A site made mostly of β-strands poses a mixed chemical problem: greasy side chains sit beside charged ones, and exposed backbone groups need hydrogen-bond partners once water is displaced. Here that surface belongs to the NIF system FeS cluster assembly NifU C-terminal domain-containing protein of a Thermoprotei archaeon, and the binder is a 118-residue nanobody. All structures and binding effects below are computed rather than measured.

Target: MRPNNCKASYGDRYEKNRASPNIMDALREKIERAIDIYNRYRAPEAIASLISIDNKKVIIKFKGPFCVGCGISDWIEDFKYVLLEEFGMDTEIMELKEVRNEDSRWIIAIFKLLNP

Starting nanobody: QVQLVETGGGLVQPGGSLKLSCAASGSLSSFDVVGWYRQAPGKQRELVATMSSDGGINSEDSVKGRFTISRDNAKNTVYLQMNSLKPEDTAVYYCNAIDLSEDAQEYWGQGTQVTVSS

A model of the two together, with the target as the first chain:
Amino acid sequence: MRPNNCKASYGDRYEKNRASPNIMDALREKIERAIDIYNRYRAPEAIASLISIDNKKVIIKFKGPFCVGCGISDWIEDFKYVLLEEFGMDTEIMELKEVRNEDSRWIIAIFKLLNP
Amino acid sequence: QVQLVETGGGLVQPGGSLKLSCAASGSLSSFDVVGWYRQAPGKQRELVATMSSDGGINSEDSVKGRFTISRDNAKNTVYLQMNSLKPEDTAVYYCNAIDLSEDAQEYWGQGTQVTVSS
């Protein structure tokens, strides 16, 4: 089974032809694995997906029934702790924003990378 | 209210190329994230590539090396250059923009169809 934002495929697209450092690939892999762990334990109440990543911050979308309850920040903090406990990645939640849409709510969270 | 309009989709043979354009009715530089998503029939919409305001790029592994996201702020346009197209790339492609200012907003285009078939 593939995650929504990952596909297993082979090709000649190798990292040695890339201009960016291998550090970003390692960081991204950790974030993707953290998302898999989070979703394994928190879905379907909260489902995380990667929106954007750079060497300073990670933007994660959280969707699910947790958006209508109390304690929204605790659900987002759970992701921070997955990053720290499983991957040693220390982060700070910079922003927590509700995104207004038709019949559902998302939470967009920005995690500042303290020591990637 | 911002409107996003995609153009450039169409029918192309495997191995071909297409360049998608997304014209924004407002200032593109005000968005924290812009990007492209796609949805094949019977599947959930999935991220293809995003670009943060700082220039950070996130791309789905299956399109790395084949698809390149770029932007031209003067023209308020986001692009997706799609090379080495495969039948698996067949989908409706959507432009997306996220404004994380005080009242966070997410904007979607109406989509453009890309069909890769021999």
């Amino acid at each position: 089974m593939r995650p929504n934002n990952c596909k297993a495929s082979y090709g000649d697209r190798y990292e040695k032809n890339r201009a960016s450092p291998n550090i970003m690939d390692a960081l991204r892999e950790k974030i993707e694995r953290a998302i898999d762990i989070y979703n394994r334990y928190r879905a379907p109440e909260a489902i995380a997906s990667l929106i954007s990543i750079d060497n300073k911050k990670v933007i994660i979308k959280f969707k699910g029934p947790f958006c209508v309850g109390c304690g929204i920040s605790d659900w987002i903090e759970d992701f921070k702790y997955v990053l720290l406990e499983e991957f040693g990645m220390d982060t700070e939640i910079m922003e927590l924003k509700e995104v207004r849409n038709e019949d559902s709510r998302w939470i967009i969270a920005i995690f500042k990378l303290l020591n990637p | 209210q911002v409107q996003l309009v995609e153009t450039g989709g169409g029918l192309v043979q495997p191995g071909g190329s297409l360049k998608l354009s997304c014209a924004a009715s407002g200032s593109l530089s005000s968005f924290d994230v812009v990007g492209w998503y796609r949805q094949a029939p019977g599947k959930q919409r999935e991220l293809v590539a995003t670009m943060s305001s700082d220039g950070g790029i996130n791309s789905e592994d299956s399109v790395k090396g084949r698809f390149t996201i770029s932007r031209d702020n003067a023209k308020n346009t986001v692009y997706l250059q799609m090379n080495s197209l495969k039948p698996e790339d067949t989908a409706v492609y959507y432009c997306n923009a996220i404004d994380l200012s005080e009242d966070a907003q997410e904007y979607w285009g109406q989509g453009t169809q890309v069909t890769v078939s021999s």

Numbering runs sequentially along each chain, not by an antibody scheme. Initially, the nanobody's CDR1 and CDR2 loops meet the target strand around Ile51, while CDR3 reaches the target's Lys97, Asn101, Ile108 and Ile110. Each design mutates the running best, beginning with this sequence.

## Design 1: D54I/L100P

D54I/L100P is predicted to bind far worse than the start, and yields no reliable complex. Binder Asp54 in CDR2 had a salt bridge to target Lys57, despite lying near the target's own Asp54, and Leu100 in CDR3 rested against target Ile108 and Ile110. Isoleucine removes the charge and proline constrains the backbone; either could be responsible.

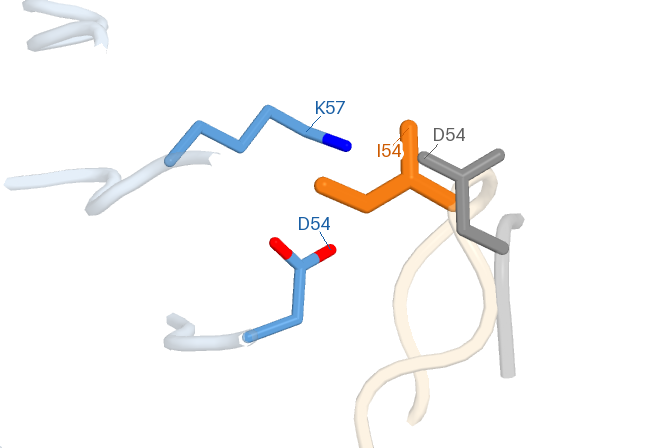
D54I laid onto the earlier pose, with the old side chain gray, the new one orange, and target Asp54 and Lys57 blue. Each close-up shows one of several predicted models, with close polar atoms joined by dashes; a bond that most other predictions lack is treated as absent in the text.

## Design 2: N58W/E102Y

With N58W/E102Y, the modelled interaction gets much weaker. Binder Asn58 in CDR2 hydrogen-bonded to target Arg28 and touched Leu50, while binder Glu102 only grazed target Lys97. Tryptophan may be too bulky, but the variant cannot be placed with confidence.

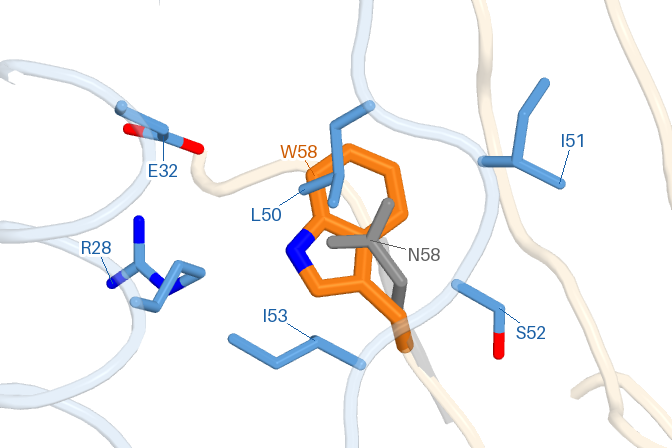
N58W beside target Arg28, Glu32 and Leu50 through Ile53.

## Design 3: N58Y/E106F

N58Y/E106F comes out behind in the prediction, again without a dependable pose. Aromatic rings replace the binder's hydrogen-bond partners for target Arg28 and Asn101, and their separate effects are unknown.

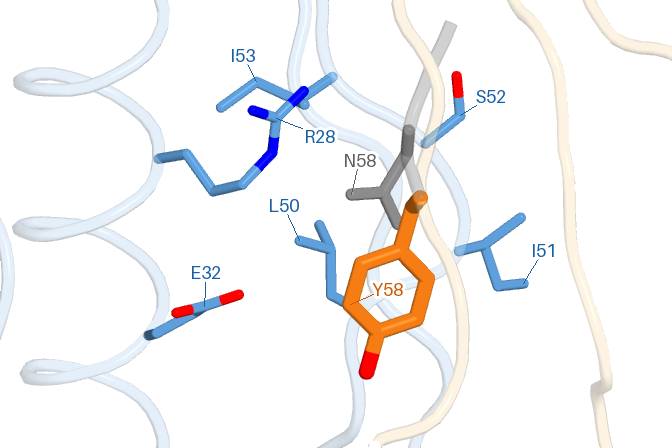
N58Y beside target Arg28, Glu32 and Leu50 through Ile53.

## Design 4: S52T/N58T

S52T/N58T is predicted to strengthen binding and becomes the running best. Binder residue 58 trades target Arg28 and Leu50 for packing against Ser52 and Ile53, plus a hydrogen bond to the Ile53 backbone. Binder residue 52 stays marginal. Elsewhere, binder Lys64 gains a salt bridge to target Asp25, and binder Ile98 and Leu100 reach target Ile51 and Lys97, respectively. Threonine's compact pairing of hydroxyl and methyl plausibly suits an exposed strand, though neither mutation is tested alone.

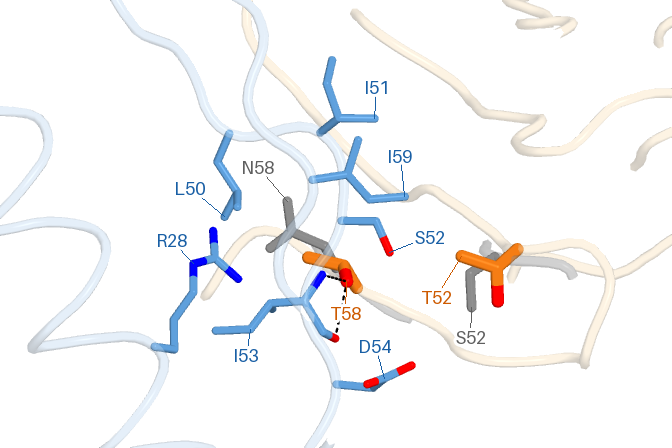
N58T and S52T with target Arg28, Leu50 through Asp54, and Ile59.

## Design 5: I57L

I57L leaves predicted binding about the same and is not kept. Either side chain at this CDR2 position merely brushes target Ile53, so branching probably matters little.

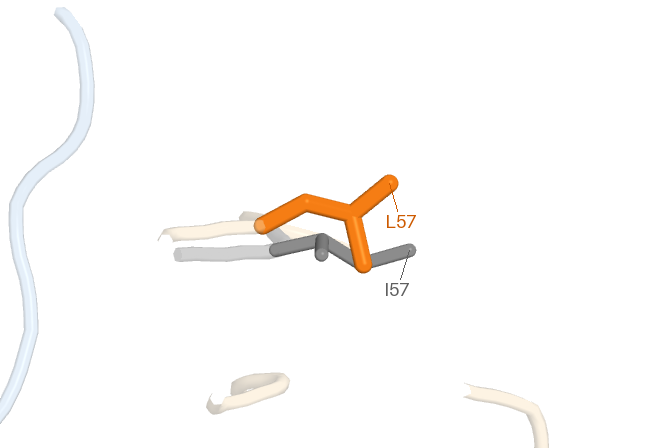
I57L, with no target residue close enough to draw.

## Design 6: L100A

L100A is computed to be strongly unfavorable. Binder Leu100 lay against target Lys97 and Ile108, and with alanine no convincing complex forms. This single mutation suggests that CDR3 needs a sizeable hydrophobic group here.

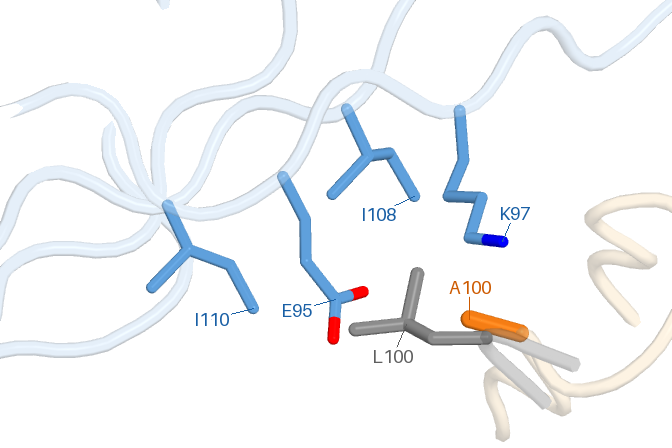
L100A laid onto the earlier pose, near target Glu95, Lys97, Ile108 and Ile110.

## Design 7: Q105V

Q105V comes out about level in the prediction and is dropped. The CDR3 glutamine skimmed target Val99, and valine finds no lasting contact. Binder Ala104 gains packing with target Val99 while binder Glu106 loses it with target Trp106, perhaps an even trade.

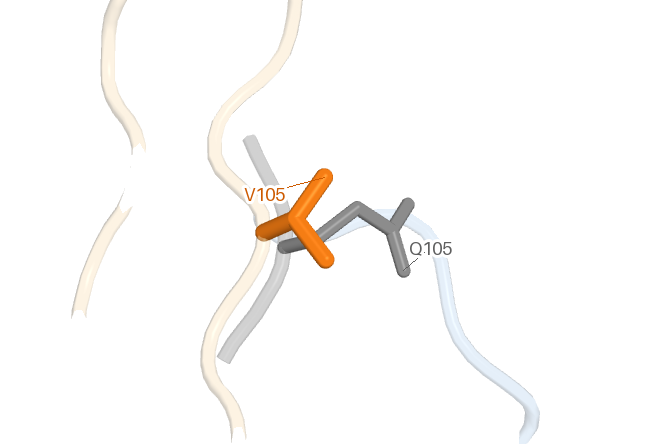
Q105V, with no target residue near enough to show.

## Design 8: G56A/S101G

G56A/S101G is predicted to bind better, and both mutations carry forward. In CDR2, Ala56 meets target Asp54, where glycine had no stable contact. In CDR3, Gly101 makes a backbone hydrogen bond to target Lys97, which serine hardly reached in the previous running best. The added methyl, the freer backbone or both may help.

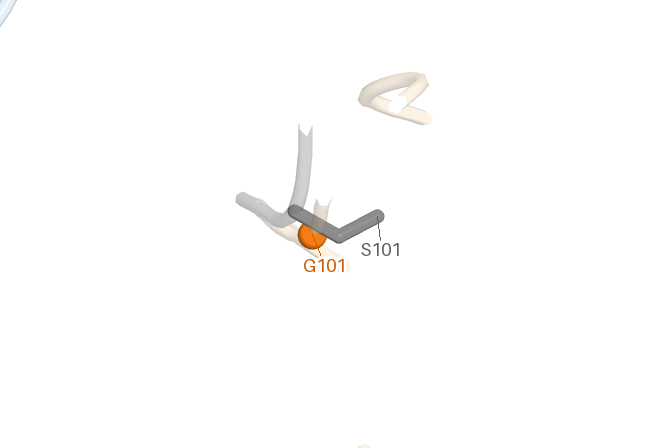
S101G, with no target residue within drawing range.

## Design 9: S59E/E106W

S59E/E106W is predicted to weaken binding. Binder residue 106 exchanges a salt bridge to target Lys61 for packing against the target's Lys61, Val99, Trp106 and Ile108 and a backbone hydrogen bond to Asn101. Its CDR3 neighbours gain contacts too. Binder residue 59 keeps its backbone bond to target Arg28, but binder Asp54 loses target Lys57. The lost salt bridges may outweigh the added packing.

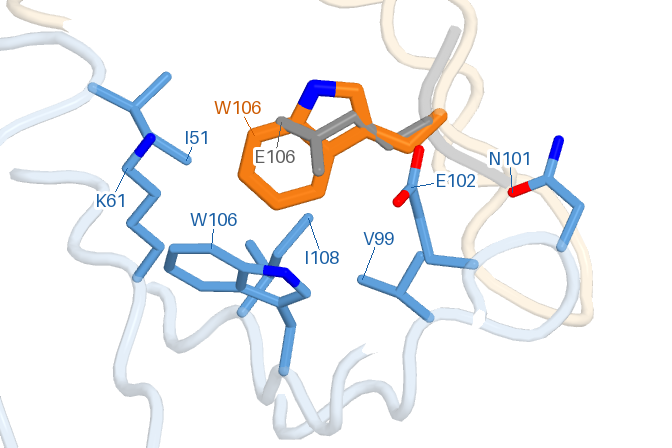
E106W among target Ile51, Lys61, Val99, Asn101, Glu102, Trp106 and Ile108.

## Design 10: V33W/Q105Y

V33W/Q105Y falls far behind in the prediction, with no trustworthy pose. Binder Val33 in CDR1 sat against target Ile51, while binder Gln105 lightly touched target Val99, Arg100 and Asn101. Tryptophan might crowd Ile51, but this pair alone cannot assign blame.

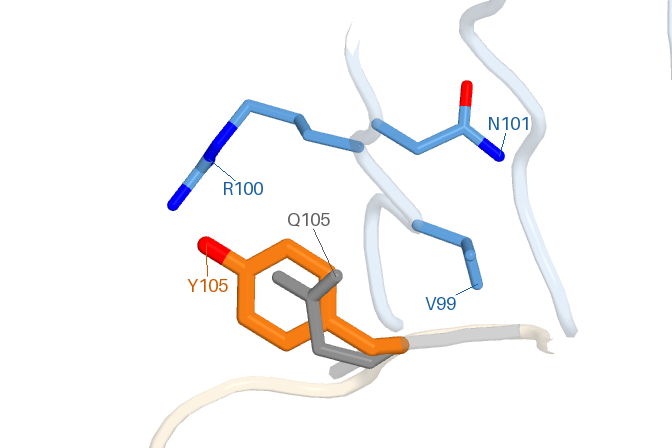
Q105Y laid onto the earlier pose, beside target Val99, Arg100 and Asn101.

## Design 11: S59R/A104L

The modelled interaction gets far weaker with S59R/A104L. Binder Leu104 extends alanine's contact with target Val99 to Lys97, Trp106 and Ile108, and binder Arg59 retains the backbone bond to target Arg28. However, CDR2 loses the Asp54 salt bridge to target Lys57 and the Thr58 packing against target Ser52. Extra bulk in one loop may shift the other.

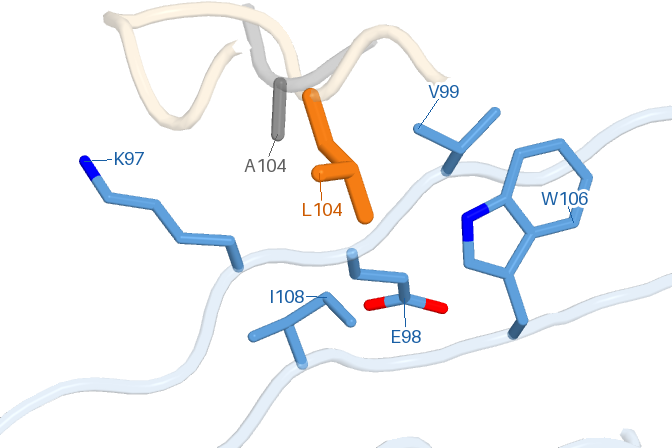
A104L among target Lys97, Glu98, Val99, Trp106 and Ile108.

## Design 12: S59K/L100I

S59K/L100I makes little difference to predicted binding, so the running best stands. Binder Lys59 preserves the bond to target Arg28, which needs only its backbone. Binder Ile100 keeps target Ile108 but gives up packing with Lys97, and binder Glu106 loses its salt bridge to target Lys61. A hydrophobic side chain of leucine's size apparently suffices at 100.

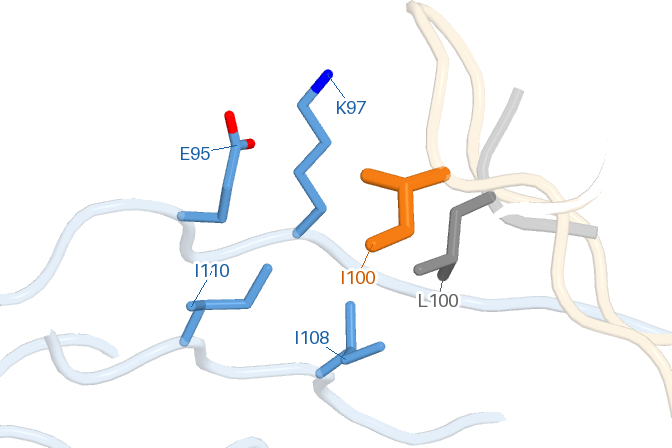
L100I near target Glu95, Lys97, Ile108 and Ile110.

## Design 13: T50V

T50V is predicted to bind much worse, and its placement becomes uncertain. Binder Thr50 in CDR2 hydrogen-bonded to the backbone of target Ile51. Valine has nearly the same shape but no hydroxyl, which points to that bond as an anchor.

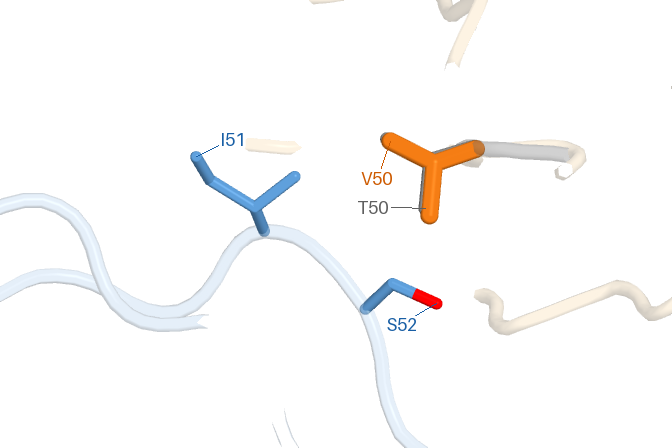
T50V laid onto the earlier pose, beside target Ile51 and Ser52.

## Design 14: A56F

A56F is computed to be highly unfavorable. The ring keeps alanine's contact with target Asp54 and adds Met24 and Ile53, but binder Asp54 loses its salt bridge to target Lys57. Accommodating the ring probably disturbs CDR2.

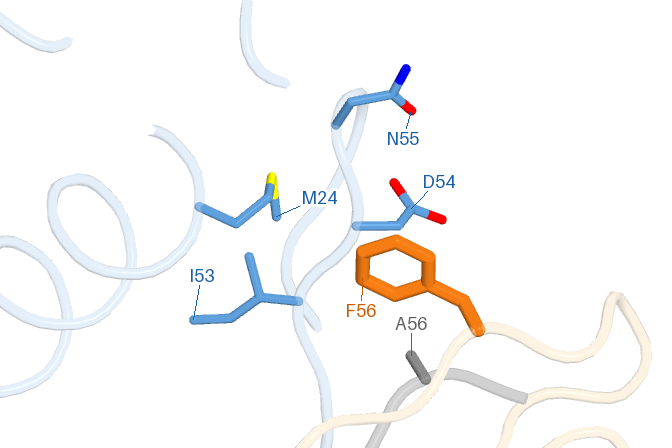
A56F among target Met24, Ile53, Asp54 and Asn55.

## Design 15: Q105Y

Q105Y alone comes out far ahead in the prediction and becomes the running best. Where glutamine made glancing contacts, tyrosine lies against target Arg100 and Asn101 and hydrogen-bonds to the backbone of target Glu102. Binder Ile98 and Ala104 also gain packing with target Trp106 and Lys97, respectively. A broad ring with a polar tip seems to supply what glutamine and valine lack. This also implicates V33W in design 10.

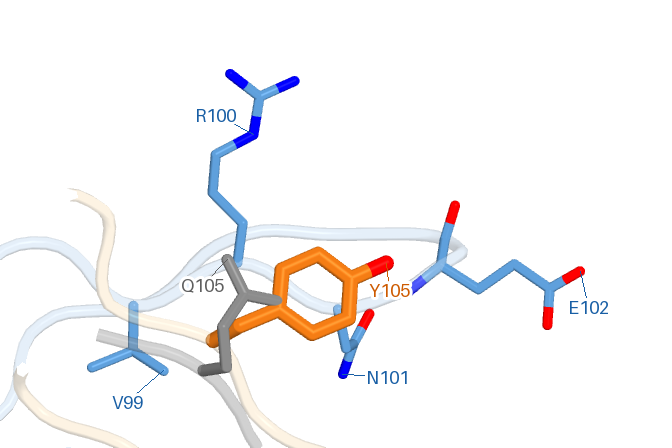
Q105Y beside target Val99, Arg100, Asn101 and Glu102.

## Design 16: A56T/Y105E

A56T/Y105E is predicted to weaken binding sharply. Binder Thr56 adds a hydrogen bond to target Asp54, but binder Glu105 only grazes target Val99. CDR3 also loses backbone bonds to target Lys97 and Arg100, and its Ile98 moves from target Trp106 to Ile108. Losing tyrosine is a likely cause, though threonine may contribute.

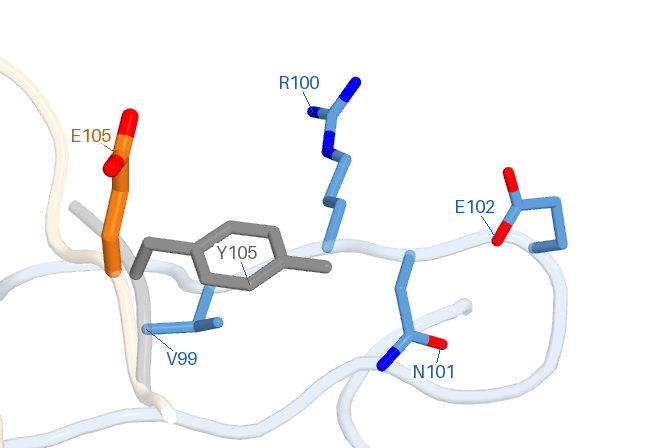
Y105E beside target Val99, Arg100, Asn101 and Glu102.

## Design 17: S53D/Y105Q

With S53D/Y105Q, the modelled interaction becomes much weaker. Binder residue 53 has no persistent target contact before or after, while binder Gln105 scarcely reaches target Val99 and Arg100. This mirrors design 15, although a cost from the added charge cannot be excluded.

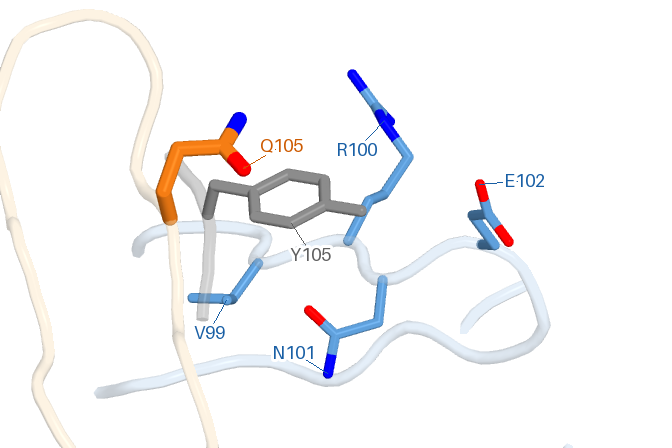
Y105Q beside target Val99, Arg100, Asn101 and Glu102.

## What this target wants

The overall best is design 15, which carries S52T/G56A/N58T/S101G/Q105Y. It is predicted to bind far better than the start, with a confidently modelled interface.

Final nanobody: QVQLVETGGGLVQPGGSLKLSCAASGSLSSFDVVGWYRQAPGKQRELVATMTSDGAITSEDSVKGRFTISRDNAKNTVYLQMNSLKPEDTAVYYCNAIDLGEDAYEYWGQGTQVTVSS

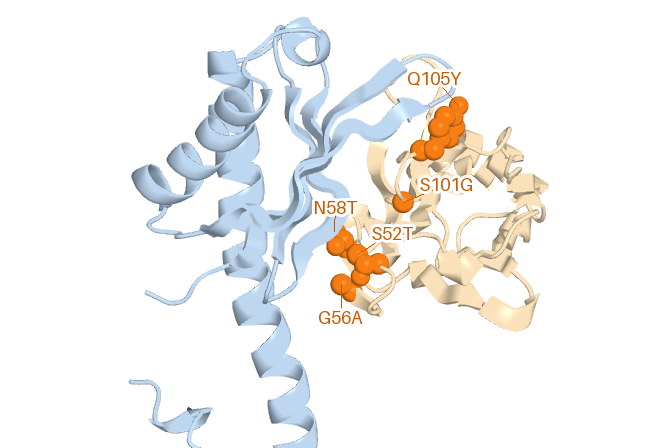
The final complex, with the target pale blue, the binder pale orange, and side chains that differ from the start as orange spheres.

Along the target strand from Ile51 to Asp54, the predictions favor compact binder side chains. Val33 and framework Leu47 cover target Ile51, Thr50 and Thr58 hydrogen-bond to the strand's backbone, and Ala56 adds a small nonpolar contact. Binder Asp54 pairs with target Lys57, and every design seen to lose that salt bridge falls behind. Thr52, Ala56, Thr58 and Gly101 entered the binder in pairs, so their individual benefits remain uncertain.

In CDR3, the predictions favor leucine or isoleucine at 100 against target Ile108, and tyrosine at 105 against target Arg100 and Asn101, supported by backbone hydrogen bonds to target Lys97 and Arg100. They argue against removing the hydroxyl at binder position 50, shrinking 100 or placing a ring at 56. Paired mutations also cast doubt on bulk at 33, 58, 104 and 106. Added packing appears to improve predicted binding only when the polar anchors of CDR2 stay in place.